The target is a DUF305 domain-containing protein from Streptosporangiaceae, possibly a single domain of it, with this sequence: MPSPSANAADVLFMQDMIVHHRQALDMSDLAPTRAASDGVKRMAARINDTQGPEISAMTHWLEQQGQRLPEHHQLEEHHDMPGMATPEQLDALRKATGADFDRLFVQLMIAHHMGAITMAADEMEKGSHVTVQELAQDISVTQTAEVNRLRQLQP

The starting binder is a nanobody (VHH): EVQLVESGGGVVQPGGSLRLSCAASGSSLKVLLMYWYRQAAGIERELIATITRRGRTNYVDSVKGRFTISRDNSENTMYLQMNSLRAEDTGLYYCAAVARSRGTYGLYWGQGTLVTVSS

Backbone model:
Amino acid sequence: MPSPSANAADVLFMQDMIVHHRQALDMSDLAPTRAASDGVKRMAARINDTQGPEISAMTHWLEQQGQRLPEHHQLEEHHDMPGMATPEQLDALRKATGADFDRLFVQLMIAHHMGAITMAADEMEKGSHVTVQELAQDISVTQTAEVNRLRQLQP
Amino acid sequence: EVQLVESGGGVVQPGGSLRLSCAASGSSLKVLLMYWYRQAAGIERELIATITRRGRTNYVDSVKGRFTISRDNSENTMYLQMNSLRAEDTGLYYCAAVARSRGTYGLYWGQGTLVTVSS
Repeated sequence: MPSPSANAADVLFMQDMIVHHRQALDMSDLAPTRAASDGVKRMAARINDTQGPEISAMTHWLEQQGQRLPEHHQLEEHHDMPGMATPEQLDALRKATGADFDRLFVQLMIAHHMGAITMAADEMEKGSHVTVQELAQDISVTQTAEVNRLRQLQP
Repeated sequence: EVQLVESGGGVVQPGGSLRLSCAASGSSLKVLLMYWYRQAAGIERELIATITRRGRTNYVDSVKGRFTISRDNSENTMYLQMNSLRAEDTGLYYCAAVARSRGTYGLYWGQGTLVTVSS
């Protein structure tokens, strides 16, 4: 059967996941100048290459549905998304270099990925739109593989 | 310490059937999402099926209609019923789970069970 029209869970997932992904890109953008490990630099680049296009796809879907796009920086909203780094943790990451950056980046990014996976699982349970369901499954699979690689980078 | 243990692999002729099991154990375990992956020789591990806690399933095209994933939450066990097996289904089958244990979500893998489809 074709998927019915989008429901509230689909829309919320797309809106929240865009904000969630933006933070992952913010963290990954720090790695080229701060990371010591080539493995961490490559992982950060992979995250950028994967999550950037996913943001574009989610944005396009919301536009096609006539739904609001999330504001550029919605960290002050009262949505409590799983795995988001706190402002204090982001500040610590911005100040870190070398091995300290590598450890903190991997720690925060694993938590961030696990958060995205739980959001994707919730969409898989509650959503109705086939495009959103397929994206949530793709995110869960891709980020599962990335958690495994991030764990291999832990000291 | 969450552990996943697969069982049920073996040798079967083309057209045959196998049922794989994946048992999860751990303290205060709540299993959110479970997966079956397979890995053929020389190929990267591939997802074949997913199942959510409430039983929603998803399959890759190559197994749709032949494989059925199910789960028993009271036993924290997932199953993969594989019918109409083909030579290309040969490989090492892994279960994976996203689960909460002691208040923290984690990703866990089993060690794999071998399925061989040959004449």

The site is largely helical, and residues are numbered sequentially along each chain, not by an antibody scheme. Initially, the binder's CDR1 meets target T118, A121, M124 and T144, CDR2 gathers around target E125 and reaches Q137, and CDR3 covers a patch including target M114 and I117. Binder framework residues L47 and W109 lie against target V141 and N148, respectively.

All structures and outcomes here express a computational model's assessment, not an experimental measurement. Each candidate carries one replacement in the binder and is compared with the reference, the best design up to that point.

## Candidate 1: position 98

Replacing V with I at position 98, in CDR3, gives a better predicted binder, which becomes the reference. Both side chains rest on target I117, but the pose shifts. Binder K30 gains a salt bridge to target E125 and binder L32 also reaches that residue, while binder L47, T52 and R54 give up contacts. The benefit may come from this resettling as much as from the extra carbon.

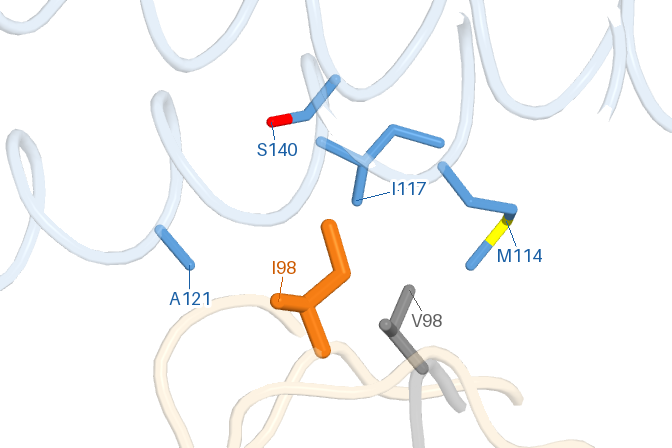
V to I at position 98, with the old side chain in gray, the new in orange, and target M114, I117, A121 and S140 in blue. Throughout, dashed lines are the polar contacts of just the one model drawn; some don't hold up in repeat predictions, and the text doesn't count them.

## Candidate 2: position 58

With N to L at position 58, in CDR2, the candidate comes out far ahead in the prediction and is carried forward. Asparagine only grazes target Q137, whereas leucine settles against it. Binder T50 now meets target V141, and binder R56 gains a backbone hydrogen bond to target Q137 and a salt bridge to D138. Leucine plausibly fits the aliphatic part of the glutamine and helps seat the surrounding loop.

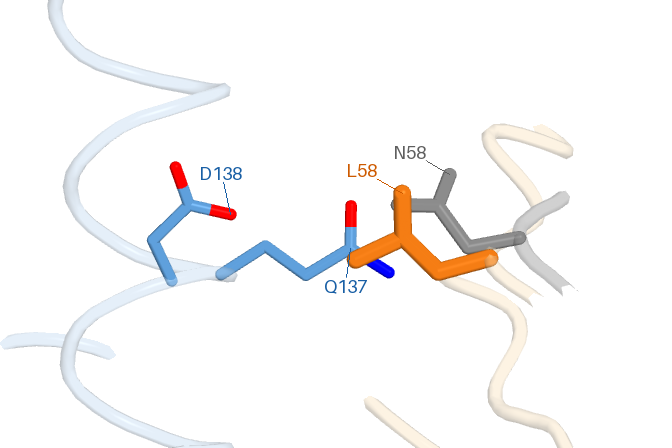
N to L at position 58, beside target Q137 and D138.

## Candidate 3: position 98

The calculation strongly disfavors I to F at position 98. The ring extends the contact from target I117 to M114, T118 and A121, yet binder K30 and L32 lose their hold on target E125. Its bulk may displace CDR1, at a cost that wider local contact does not repay.

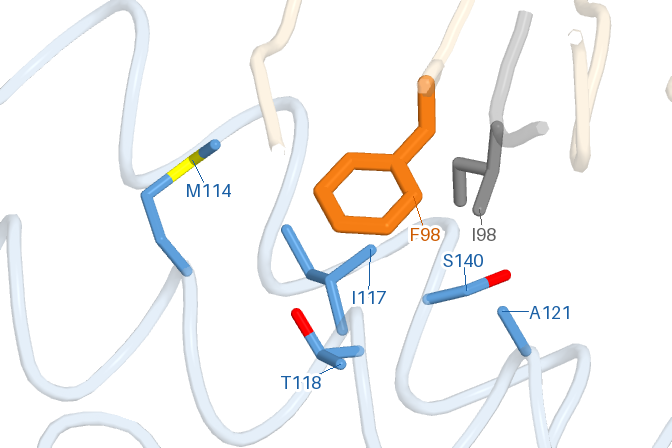
I to F at position 98, among target M114, I117, T118 and A121.

## Candidate 4: position 32

L to F at position 32, in CDR1, underperforms badly in silico. Leucine lies against target E125, but the phenylalanine variant cannot be placed reliably on the target, so there are no new contacts to explain the result.

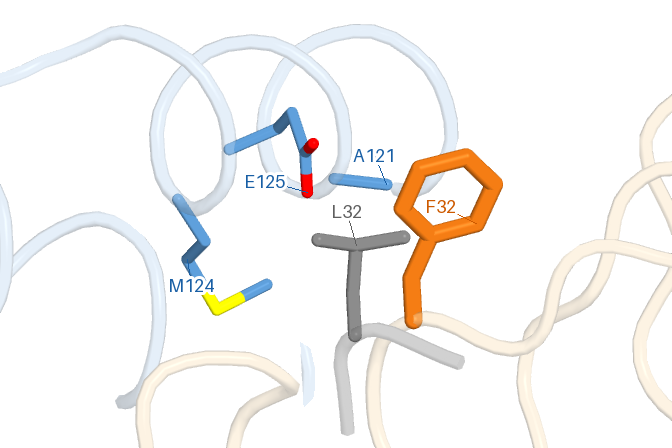
L to F at position 32, with target A121, M124 and E125.

## Candidate 5: position 54

R to K at position 54, in CDR2, is predicted to bind worse. Arginine hydrogen bonds to target Q133 and the backbone of M124 and G127, all of which lysine merely brushes. The salt bridge from binder R56 to target D138 also disappears. Keeping the positive charge is evidently not enough to preserve this arrangement.

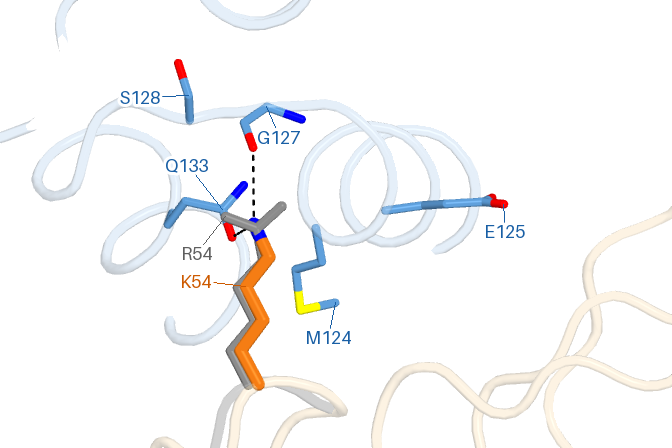
R to K at position 54, near target M124, G127 and Q133.

## Candidate 6: position 52

T to N at position 52, in CDR2, outperforms the reference in silico and is retained alongside I98 and L58. Threonine simply rests against target Q137, while asparagine adds a hydrogen bond to it. Binder R56 gains a bond to the backbone of target E134, although binder R54 loses its bond to target M124. An amide, able to both donate and accept hydrogen bonds, seems well matched to the glutamine.

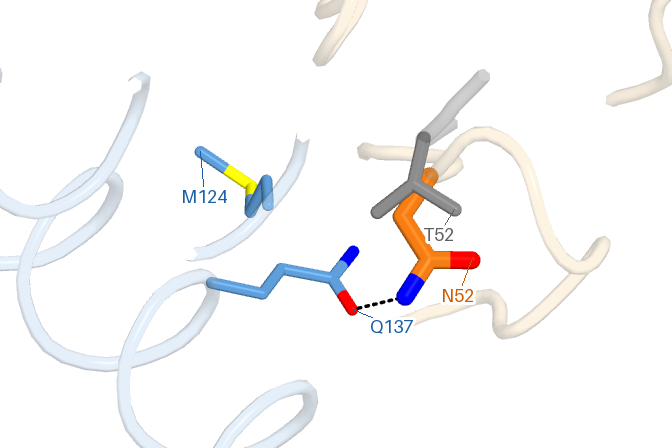
T to N at position 52, with target M124 and Q137.

## Candidate 7: position 105

Y to H at position 105, in CDR3, yields a poorer predicted binder. Tyrosine spans target T118, A121 and D122 and hydrogen bonds to D122 and E125. Histidine loses the T118 contact and the bond to D122, suggesting that the smaller ring lacks the reach to cover this stretch of helix.

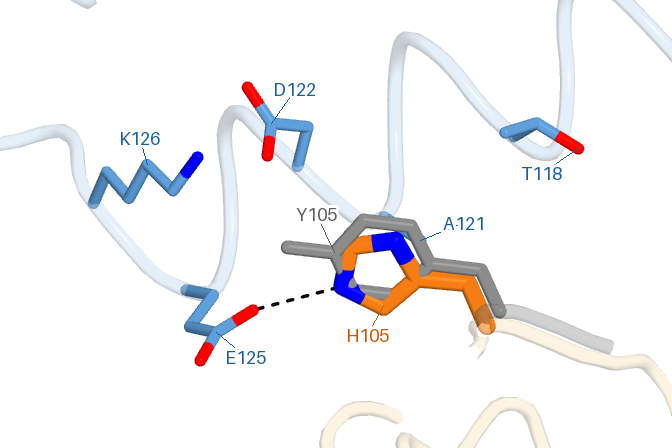
Y to H at position 105, alongside target T118, A121, D122 and E125.

## Candidate 8: position 56

R to H at position 56, in CDR2, comes out behind in the prediction. Arginine forms salt bridges with target E134 and D138 and hydrogen bonds with Q137 and the E134 backbone. Histidine still touches E134 and keeps the backbone bond to Q137, but the salt bridges vanish, probably because it is shorter and mostly uncharged.

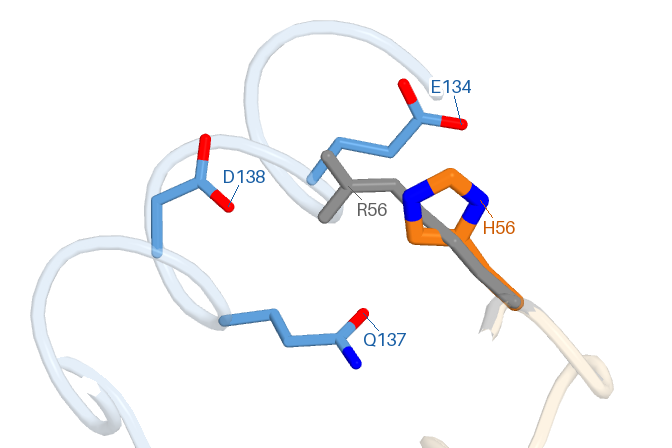
R to H at position 56, with target E134, Q137 and D138.

## Candidate 9: position 56

A much poorer predicted binder results from R to T at position 56. Arginine's network with target E134, Q137 and D138 shrinks to a faint contact with Q137. Threonine lacks even the contacts that histidine preserves, which may explain the larger penalty.

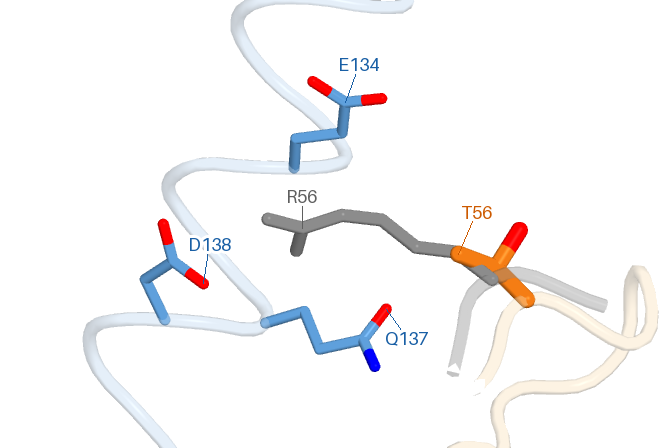
R to T at position 56, beside target E134, Q137 and D138.

## Candidate 10: position 52

N to D at position 52 is heavily disfavored by the calculation. Aspartate stays against target Q137 but no longer hydrogen bonds to it. Binder T50 picks up such a bond, while binder R56 loses its backbone-mediated bonds with target E134 and Q137. Since the shape hardly changes, the likely causes are the missing donor and a negative charge near an acidic surface.

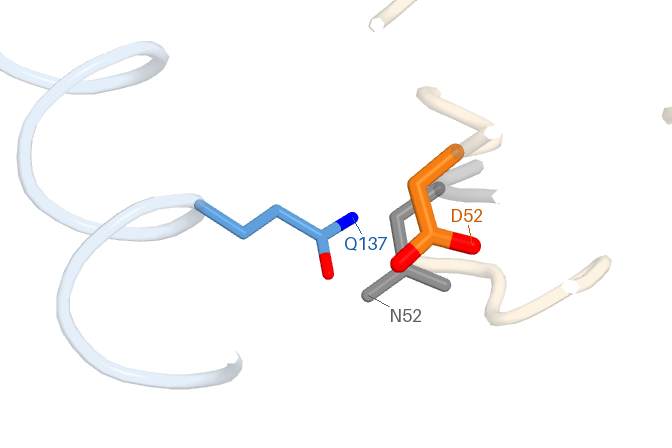
N to D at position 52, next to target Q137.

## Candidate 11: position 52

With N to V at position 52, the nanobody is predicted to bind far worse. Valine, whose side chain cannot hydrogen bond, contacts target M124 instead of Q137. Binder L32 parts from target M124 and E125, and binder L33 from target Q137, so the asparagine may help position CDR1 as well.

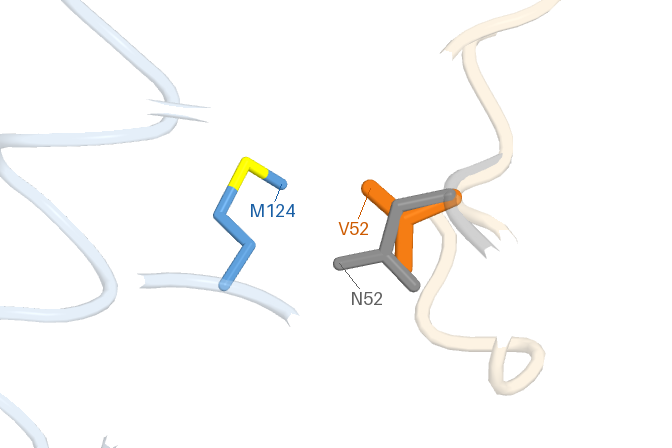
N to V at position 52, near target M124, with the old binder superposed on the new pose.

## Candidate 12: position 100

R to Q at position 100, in CDR3, underperforms in silico. Arginine lies along target E125 and forms a salt bridge, whereas glutamine offers only a hydrogen bond. Binder L32 also loses target M124. Charge pairing appears to suit this glutamate better than a neutral partner does.

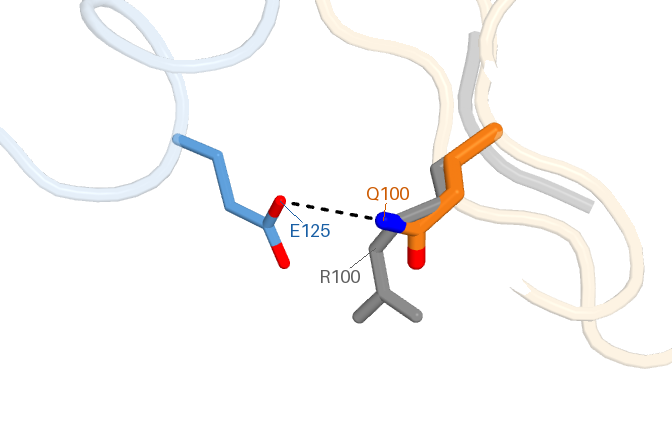
R to Q at position 100, with target E125.

## Candidate 13: position 105

Y to R at position 105 falls far behind in the prediction. Arginine turns tyrosine's hydrogen bonds with target D122 and E125 into salt bridges, but leaves T118 and brings its charge close to target K126. Binder L32, R54 and L107 also lose contacts. Repulsion and the absence of the ring probably outweigh the new charge pairs.

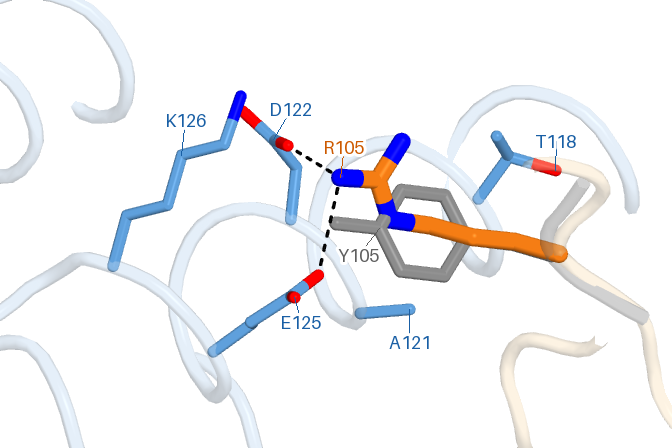
Y to R at position 105, among target T118, D122, E125 and K126.

## Candidate 14: position 32

L to F at position 32, now in a reference containing N52, is disfavored by the calculation. This time phenylalanine contacts target M124 and E125 just as leucine does, but binder K30 no longer nestles against target E125. The ring finds no new partner and may crowd its neighbor.

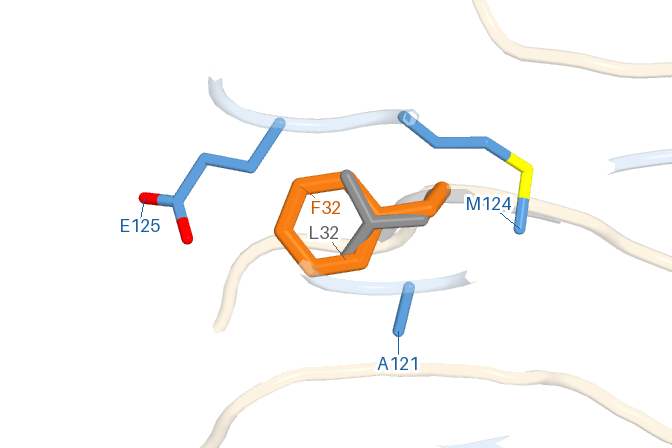
L to F at position 32, beside target A121, M124 and E125.

## Candidate 15: position 33

L to W at position 33, in CDR1, makes a far poorer predicted binder. Leucine sits against target M124 and Q137, while the tryptophan variant has no dependable modelled placement. The indole may be too large for the space, though no contacts are available to confirm this.

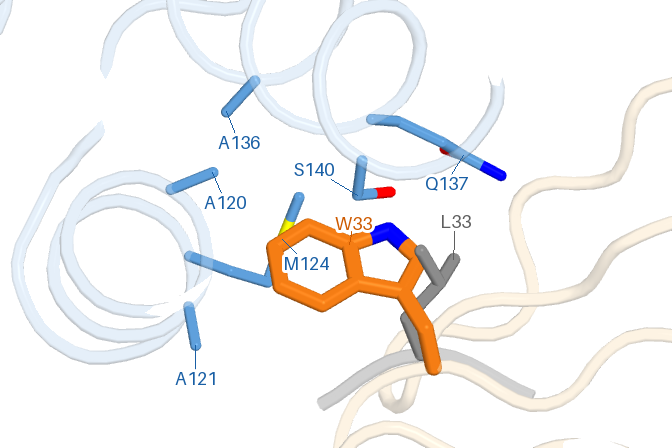
L to W at position 33, with target A121, M124, Q137 and S140.

## Candidate 16: position 56

R to N at position 56 underperforms by a wide margin in silico. Asparagine scarcely reaches target Q137 and forms no salt bridge with E134 or D138. Contacts made by binder L32, E44 and T50 lapse too. As with threonine, polarity seems no substitute for length and positive charge.

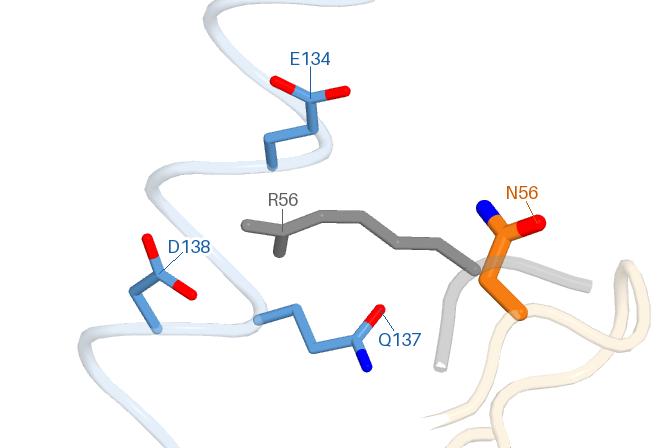
R to N at position 56, near target E134, Q137 and D138.

## Candidate 17: position 54

R to G at position 54 comes out about level in the prediction, and the reference keeps arginine. The hydrogen bonds to target G127 and Q133 are lost, and glycine makes no lasting contact. Those bonds therefore appear dispensable, and this position's own contacts do not explain the earlier lysine penalty. That may instead reflect the accompanying loss of the salt bridge between binder R56 and target D138.

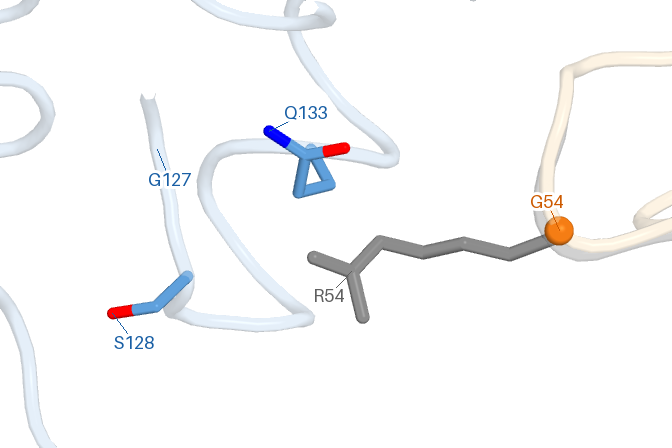
R to G at position 54, with target G127, S128 and Q133.

## The resulting design

The best design overall is candidate 6, which combines V to I at position 98, N to L at position 58 and T to N at position 52. Its interface is modelled with confidence, and it is predicted to bind far better than the starting nanobody.

Its sequence is: EVQLVESGGGVVQPGGSLRLSCAASGSSLKVLLMYWYRQAAGIERELIATINRRGRTLYVDSVKGRFTISRDNSENTMYLQMNSLRAEDTGLYYCAAIARSRGTYGLYWGQGTLVTVSS

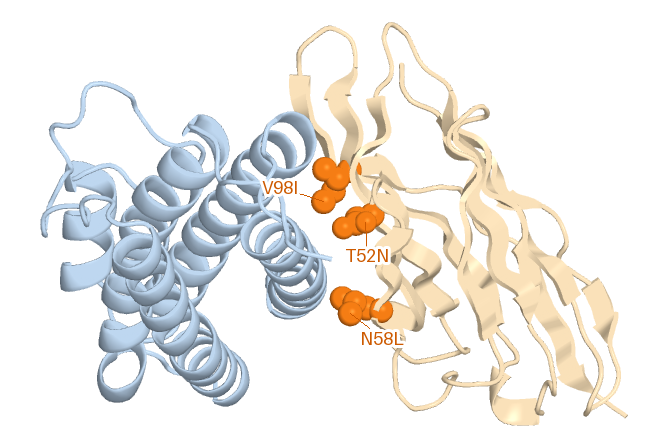
The whole final complex, with the target in pale blue, the binder in pale orange and the side chains that differ from the start as orange spheres.

The predictions favor a binder whose CDR2 is organized around target Q137, with a neutral amide at position 52 and an arginine at 56 to reach target E134 and D138. Leucine is strongly preferred to asparagine at 58, perhaps indirectly, since it is not among the final direct contacts. Position 54 tolerates glycine, though lysine is disfavored.

Around target E125, the favored design places positive binder residues K30 and R100, with Y105 supplying both a ring and hydrogen bonds. Medium-sized aliphatic side chains at binder positions 32, 33 and 98 suit the surface formed by target I117, A121 and M124. Binder Y35, E44, T50, L107 and W109 complete the interface but, like K30, are untested. The predictions argue against aromatic bulk at 32, 33 and 98, aspartate or valine at 52, shorter neutral residues at 56 and 100, and histidine or arginine at 105.